Editing a minibinder against a TIGR02449 family protein

The target is a TIGR02449 family protein from Clostridium.

Target sequence: MTKEELEEKLQAELEWVKYRLRMLDIMEKKLYQMRDVAQKSAKNISAEERNDLNKKIKWLEMQVNALDEESRHE

Starting binder: MSIKEILKSIISAAKSVASSSEAKAVIELILKLAEALIELNTKRAELKSRLFRIKKRLGHHDDDDDDDDDDDVVSMLIKLLIMIMKIIKKN

Predicted starting complex, target first:
């Protein structure tokens, strides 16, 4: 392997790691949004409002799971 | 005992004293969030270590002195614990 080929592989790996880190940062923000929903759910709210918040939680969980699968190393 | 195990013990105890199924459901959600944050922080720490090693091999020695990710996660875990205690005391 030439020096140039090694540098190209390392640069590609660098960009992949940066991408995965960005995905984890997005996941963290979605987890914080889920905490905000949990905080609202802990209050005295209507059954309809609670149902709406539960749907938002499931939507956020789906997004986090999808990002986690993309951030997984192979 | 790890922070994760301590948090699980506190949440389990809180679930046993929660007065309603809605309160129990919120406590379970908080447990999921705590576990997800701990796992995320572990994955991020490994990736940051790998990033540092790659940058060093490429000669890229720029700003990678960000260590506050652990502090942010610990702060959030404390906030989650406080939320559980408020739910229990909302008697």
């Amino acid at each position: 392997m030439t020096k140039e080929e090694l540098e190209e592989k390392l640069q590609a790996e660098l960009e992949w790691v940066k991408y995965r880190l960005r995905m984890l940062d997005i996941m963290e923000k979605k987890l914080y949004q889920m905490r905000d929903v949990a905080q609202k759910s802990a209050k005295n709210i209507s059954a309809e409002e609670r149902n709406d918040l539960n749907k938002k939680i499931k939507w956020l969980e789906m997004q986090v799971n999808a990002l986690d699968e993309e951030s997984r190393h192979e | 005992m790890s922070i994760k195990e301590i948090l699980k013990s506190i949440i389990s105890a809180a679930k046993s004293v929660a007065s309603s199924s809605e309160a129990k459901a919120v406590i379970e959600l908080i447990l999921k969030l705590a576990e997800a944050l701990i796992e995320l922080n572990t994955k991020r720490a490994e990736l940051k270590s790998r990033l540092f090693r790659i940058k060093k091999r490429l000669g890229h020695h720029d700003d990678d002195d960000d260590d506050d990710d652990d502090d942010d996660v610990v702060s959030m875990l404390i906030k989650l614990l406080i939320m559980i205690m408020k739910i229990i005391k909302k008697n």

All structures and binding effects here are predicted by computation; none is measured experimentally.

1. Q: With the starting binder as the template, what follows from changing alanine 36 to isoleucine and leucine 47 to valine? Ala36 touches target Leu31; Leu47 meets target Val17, Arg20 and Leu21. A: The mutant ranks far worse and has no reliable pose. Crowding at 36 or lost reach at 47 could be responsible. The template stays until a mutant outranks it.

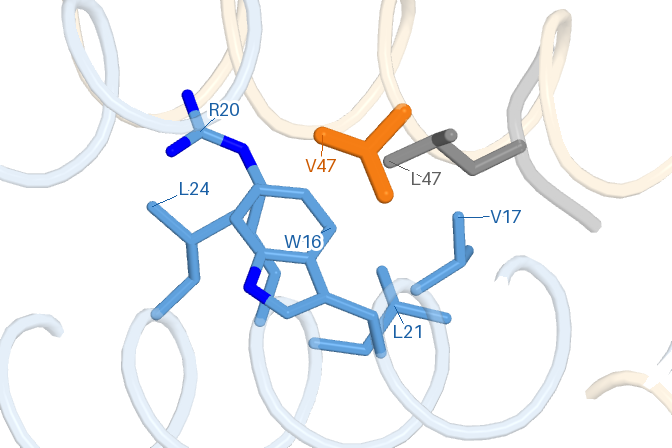
Leucine 47 to valine near target Val17, Arg20 and Leu21, with the old side chain gray, the new orange and target residues blue. Each close-up shows one of several predicted models, with close polar atoms joined by dashes; the text goes by what most predictions agree on, which may be fewer bonds.

2. Q: What about leucine 51 to glutamine and aspartate 69 to lysine? Leu51 touches target Leu14 and Val17; Asp69 has no steady partner. A: The ranking is essentially unchanged, so the template stands. Gln51 keeps only target Val17, and Lys69 grazes target Asp25 and Glu28. A neutral polar residue may be tolerable at 51, or the edits may offset each other.

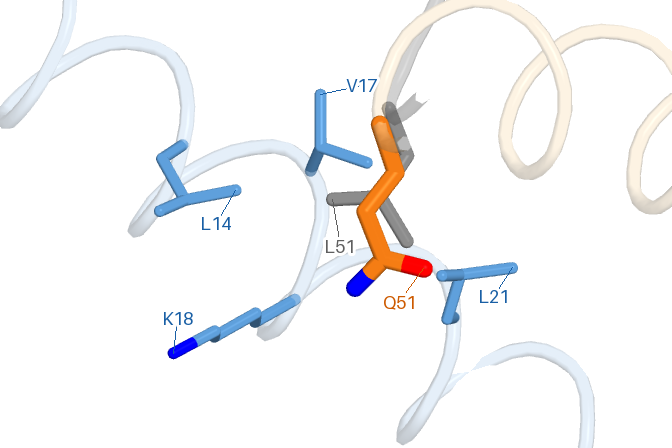
Leucine 51 to glutamine beside target Leu14 and Val17.

3. Q: How do leucine 33 to alanine and leucine 58 to valine fare? Leu33 rests against target Leu31, Met34 and Arg35, and Leu58 against target Glu7 and Leu10. A: They are predicted to diminish binding sharply. No dependable pose emerges, perhaps because both edits remove nonpolar surface from binder helix 2.

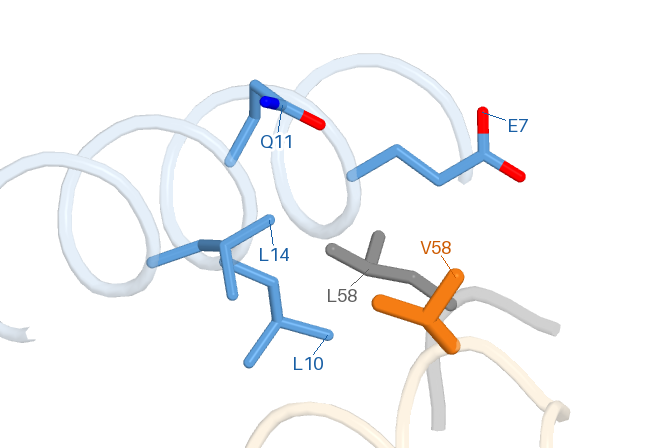
Leucine 58 to valine, overlaid on the template's pose, near target Glu7 and Leu10.

4. Q: What comes of arginine 44 to leucine and methionine 83 to glutamine? Arg44 forms salt bridges with target Asp25 and Glu28; Met83 lies against target Arg35, Ala38 and Gln39. A: The modelled interaction gets much weaker. The binder sits differently, with Leu44 on target Leu24 and Gln83 lacking a steady partner. Lost charge pairing and lost packing may both contribute.

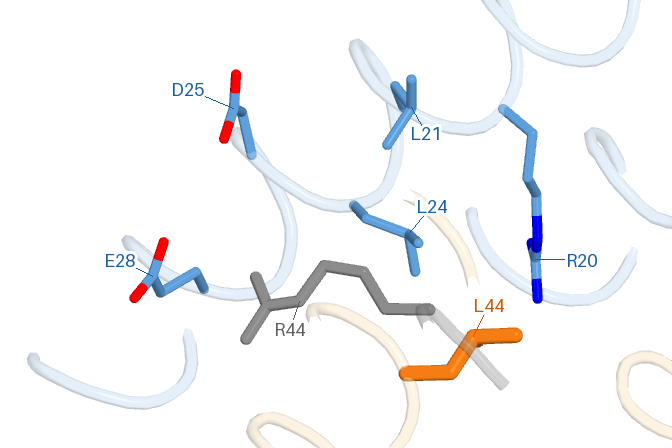
Arginine 44 to leucine near target Leu24, Asp25 and Glu28.

5. Q: And isoleucine 54 to valine with arginine 57 to histidine? Both original residues touch target Leu10, and Ile54 also meets target Glu13 and Leu14. A: This mutant underperforms in silico. Val54 keeps its partners, but His57 only brushes target Leu10. Binder Asp69 and Lys79 now lie near like charges, target Asp25 and Arg35, so repulsion may compound thinner packing.

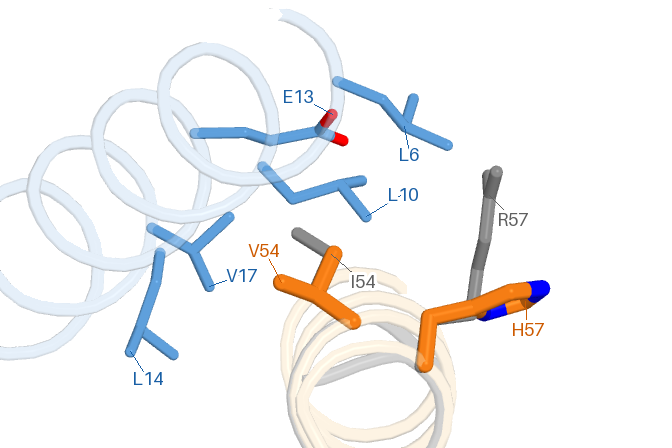
Isoleucine 54 to valine and arginine 57 to histidine beside target Leu10, Glu13 and Leu14.

6. Q: What do valine 26 to isoleucine and valine 73 to histidine do? Val26 sits on target Ser41 and Ala42; Val73 skims target Glu28. A: The pair ranks worse. Ile26 retains both partners, His73 has no steady contact, and binder Glu22 gains a salt bridge to target Arg50. These contacts do not explain the decline.

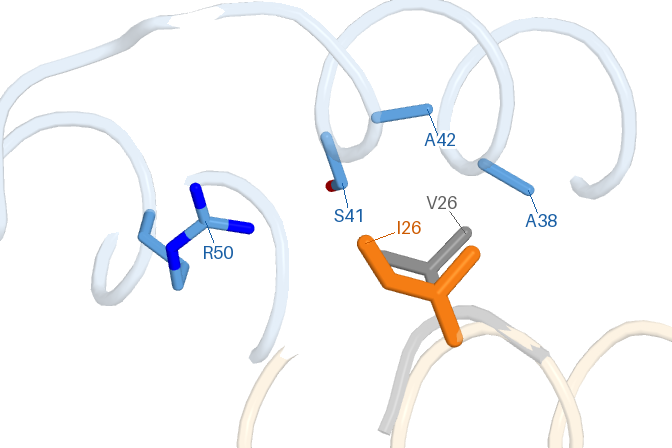
Valine 26 to isoleucine near target Ser41 and Ala42.

7. Q: How about lysine 32 to arginine and methionine 83 to alanine? Lys32 pairs with target Glu61, while Met83 covers target Arg35, Ala38 and Gln39. A: Predicted binding diminishes greatly. The salt bridge disappears despite the conserved charge, and Ala83 reaches only target Gln39. Binder Met76 loses target Arg35, though Val26 gains target Ala38. Side-chain shape and reach probably matter at one or both sites.

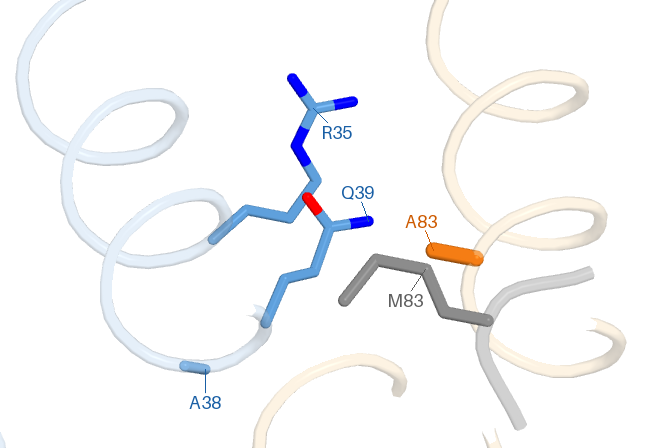
Methionine 83 to alanine beside target Arg35, Ala38 and Gln39.

8. Q: What happens with leucine 33 to glutamate and leucine 47 to phenylalanine? These leucines occupy patches around target Met34 and Val17, respectively. A: The mutant underperforms badly in silico and cannot be placed reliably. Burying a charge at 33 or fitting a ring at 47 could be costly.

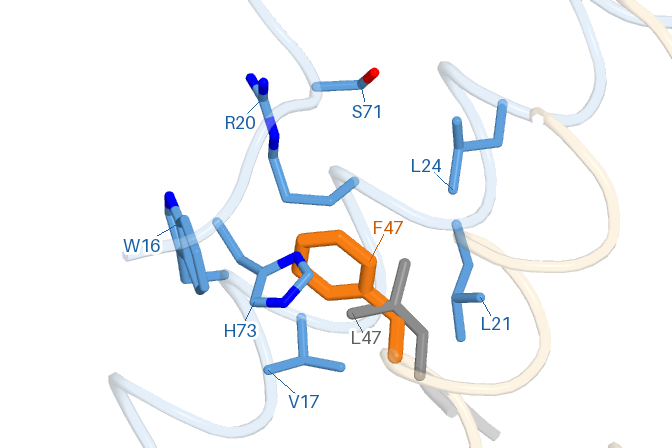
Leucine 47 to phenylalanine near target Val17, Arg20 and Leu21.

9. Q: Where do glutamate 22 to alanine and methionine 76 to lysine lead? Glu22 leans on target Arg50, and Met76 on target Tyr32 and Arg35. A: The modelled interaction gets weaker. Ala22 scarcely reaches target Arg50, Lys76 keeps only target Tyr32, and binder Met83 loses target Ala38. Alanine may be too short, and target Arg35 may repel the lysine.

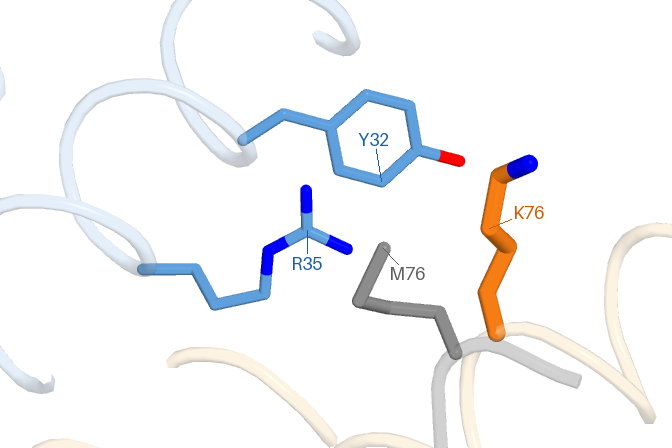
Methionine 76 to lysine beside target Tyr32 and Arg35.

10. Q: What of lysine 43 to glutamate and isoleucine 54 to glutamate? Lys43 bridges to target Asp68; Ile54 contacts target Leu10, Glu13 and Leu14. A: Together they rank worse. Glu43 instead pairs with target Arg20 and touches target Leu24, while Glu54 merely grazes the two leucines. Binder Lys55 and Leu58 also lose contacts, suggesting that a carboxylate at 54 loosens this end of the helix.

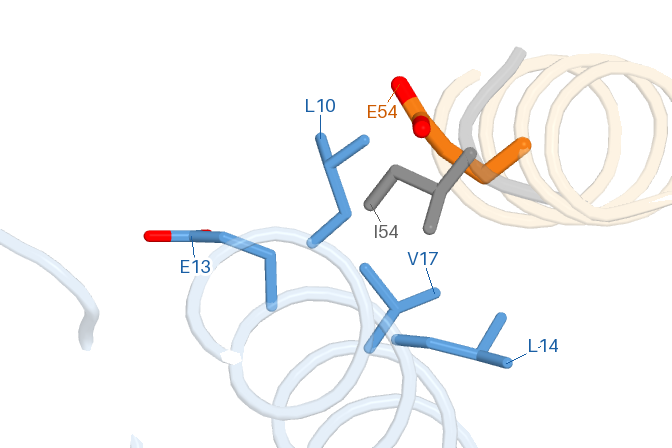
Isoleucine 54 to glutamate near target Leu10, Glu13 and Leu14.

11. Q: How does the binder take leucine 40 to threonine and leucine 51 to aspartate? Leu40 nestles among target Leu24, Met27 and Glu28; Leu51 meets target Leu14 and Val17. A: It ranks far worse, with no trustworthy pose. Short polar side chains probably cover these largely hydrophobic patches poorly.

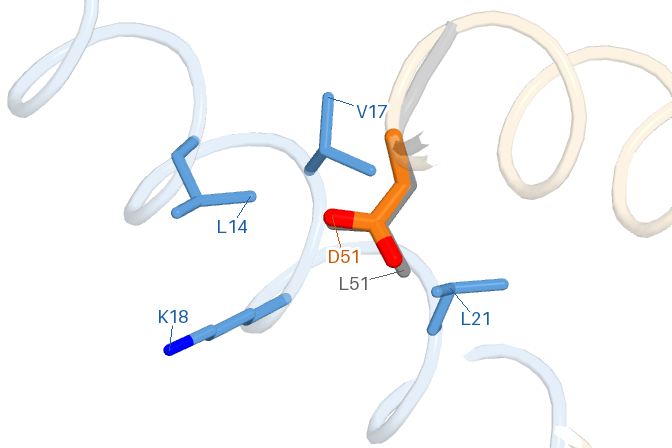
Leucine 51 to aspartate beside target Leu14 and Val17.

12. Q: What about isoleucine 3 to alanine and leucine 33 to isoleucine? Ile3, in helix 1, has no steady target contact; Leu33 touches target Leu31, Met34 and Arg35. A: The edits are predicted to boost binding, and this mutant becomes the template. Ala3 stays off the interface, Ile33 keeps target Met34 and Arg35, and binder Leu37 gains target Tyr32. Isoleucine may adjust the packing while keeping it hydrophobic, though an indirect effect of Ala3 is possible.

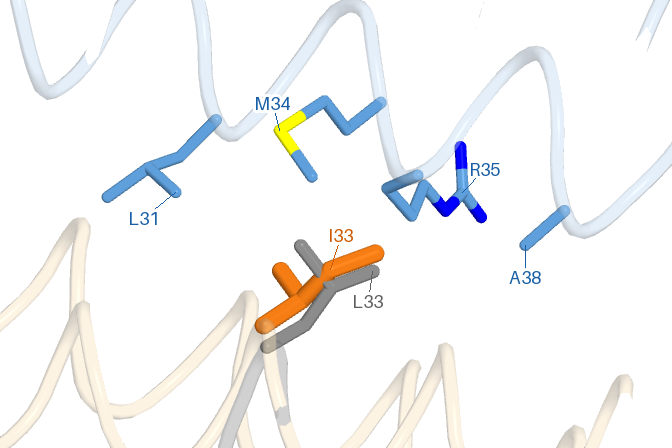
Leucine 33 to isoleucine near target Leu31, Met34 and Arg35.

13. Q: What results from lysine 48 to glutamate and lysine 55 to glutamate? The lysines lie on target Leu21 and Leu14, respectively. A: The modelled interaction becomes much weaker. Glu48 hardly reaches its leucine, Glu55 keeps its contact, and binder Val26 and Met76 lose target Ser41 and Tyr32. Added negative charge may suit this acid-rich target poorly.

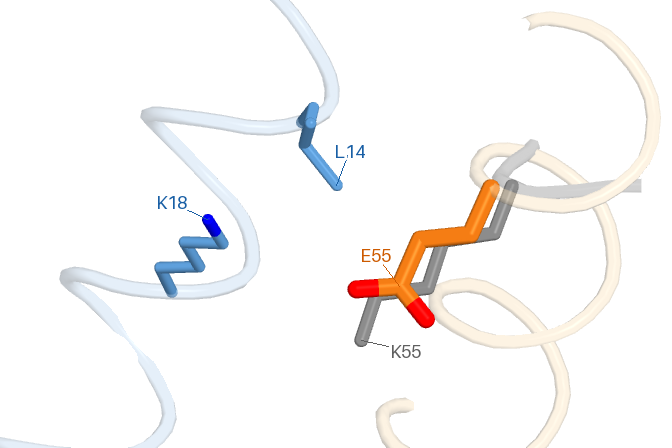
Lysine 55 to glutamate beside target Leu14 and Lys18.

14. Q: And methionine 76 to glutamine with leucine 80 to phenylalanine? Both helix 3 residues touch target Arg35, and Met76 also meets target Tyr32. A: In silico, the mutant underperforms the template. The partners remain, with Gln76 now hydrogen bonding to target Arg35, but binder Met83 loses target Ala38. The new bond may not repay the disturbed packing.

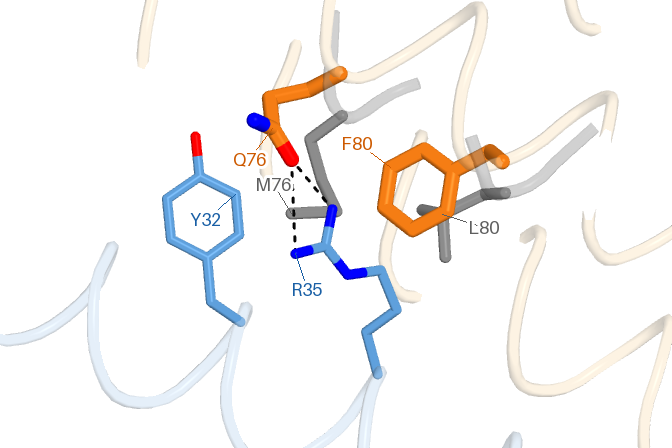
Methionine 76 to glutamine and leucine 80 to phenylalanine near target Tyr32 and Arg35.

15. Q: How do leucine 58 to phenylalanine and methionine 83 to glutamine fare? Leu58 contacts target Glu7 and Leu10; Met83 spans target Arg35, Ala38 and Gln39. A: They rank far worse. Phe58 lies on target Leu10 and Gln11, Gln83 only hydrogen bonds to target Gln39, and binder Ile54 and Lys55 lose contacts. The ring may displace its neighbours, and glutamine again seems unable to reproduce methionine's packing.

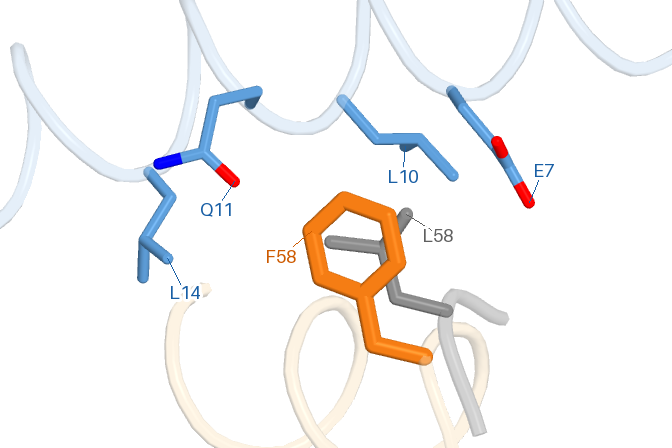
Leucine 58 to phenylalanine beside target Glu7, Leu10 and Gln11.

16. Q: What happens with valine 26 to methionine and arginine 44 to tyrosine? Val26 faces target Ser41 and Ala42; Arg44 pairs with target Asp25 and Glu28. A: Binding is predicted to diminish steeply, and the pose is uncertain. Tyrosine cannot form those salt bridges, and methionine may be too long for its site.

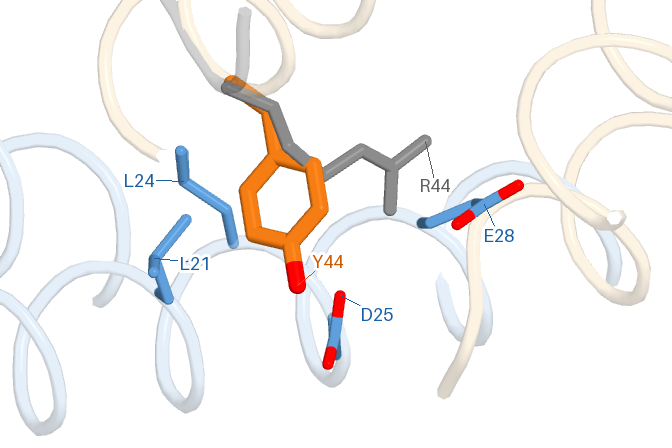
Arginine 44 to tyrosine, overlaid on the template's pose, near target Asp25 and Glu28.

17. Q: What do alanine 18 to proline and glutamate 22 to valine do? Ala18, in a loop, has no steady partner; Glu22 only brushes target Arg50 in this template. A: The mutant outperforms the template in silico and replaces it. Pro18 stays off the target, Val22 rests against target Arg50, and binder Val26 and Lys79 gain target Ala38 and Arg35, respectively. Valine may improve packing, while proline may stiffen the loop.

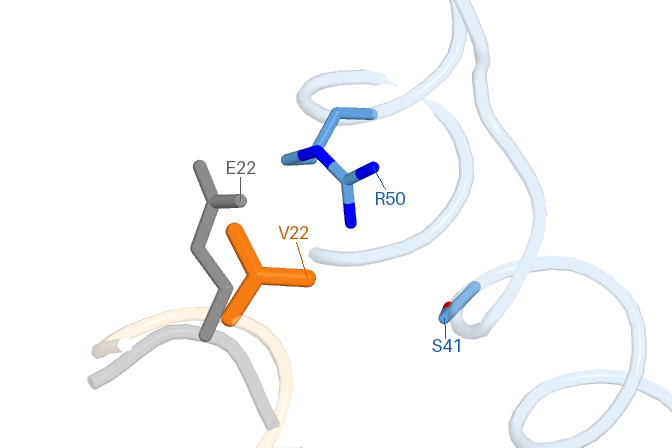
Glutamate 22 to valine beside target Ser41 and Arg50.

Mutant 17 is the best overall and ranks far better than the start. It carries isoleucine 3 to alanine, alanine 18 to proline, glutamate 22 to valine and leucine 33 to isoleucine.

Final binder: MSAKEILKSIISAAKSVPSSSVAKAVIELILKIAEALIELNTKRAELKSRLFRIKKRLGHHDDDDDDDDDDDVVSMLIKLLIMIMKIIKKN

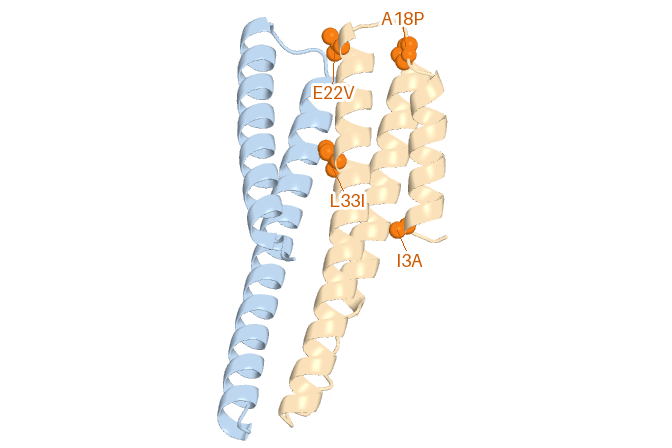
The final complex, with the target pale blue, the binder pale orange and side chains that differ from the start as orange spheres.

Because the edits come in pairs, preferences at single positions are inferences. The predictions favor a hydrophobic stripe along binder helix 2: compact Val22, Val26 and Ala36, isoleucines 33 and 54, and leucines 29, 37, 40, 47, 51 and 58. On helix 3, they favor nonpolar Met76, Leu80 and Met83 around target Arg35. Binder Lys32, Lys43 and Arg44 supply positive charges for target Glu61, Asp68 and the Asp25/Glu28 pair, respectively.

The predictions argue against shortening the stripe's larger side chains or introducing acids or aromatic rings there, although glutamine appears tolerable at 51. They also disfavor reversing the charges of helix 2 lysines and replacing binder Arg44 or Met83, since every mutant lacking either of these two ranks far worse.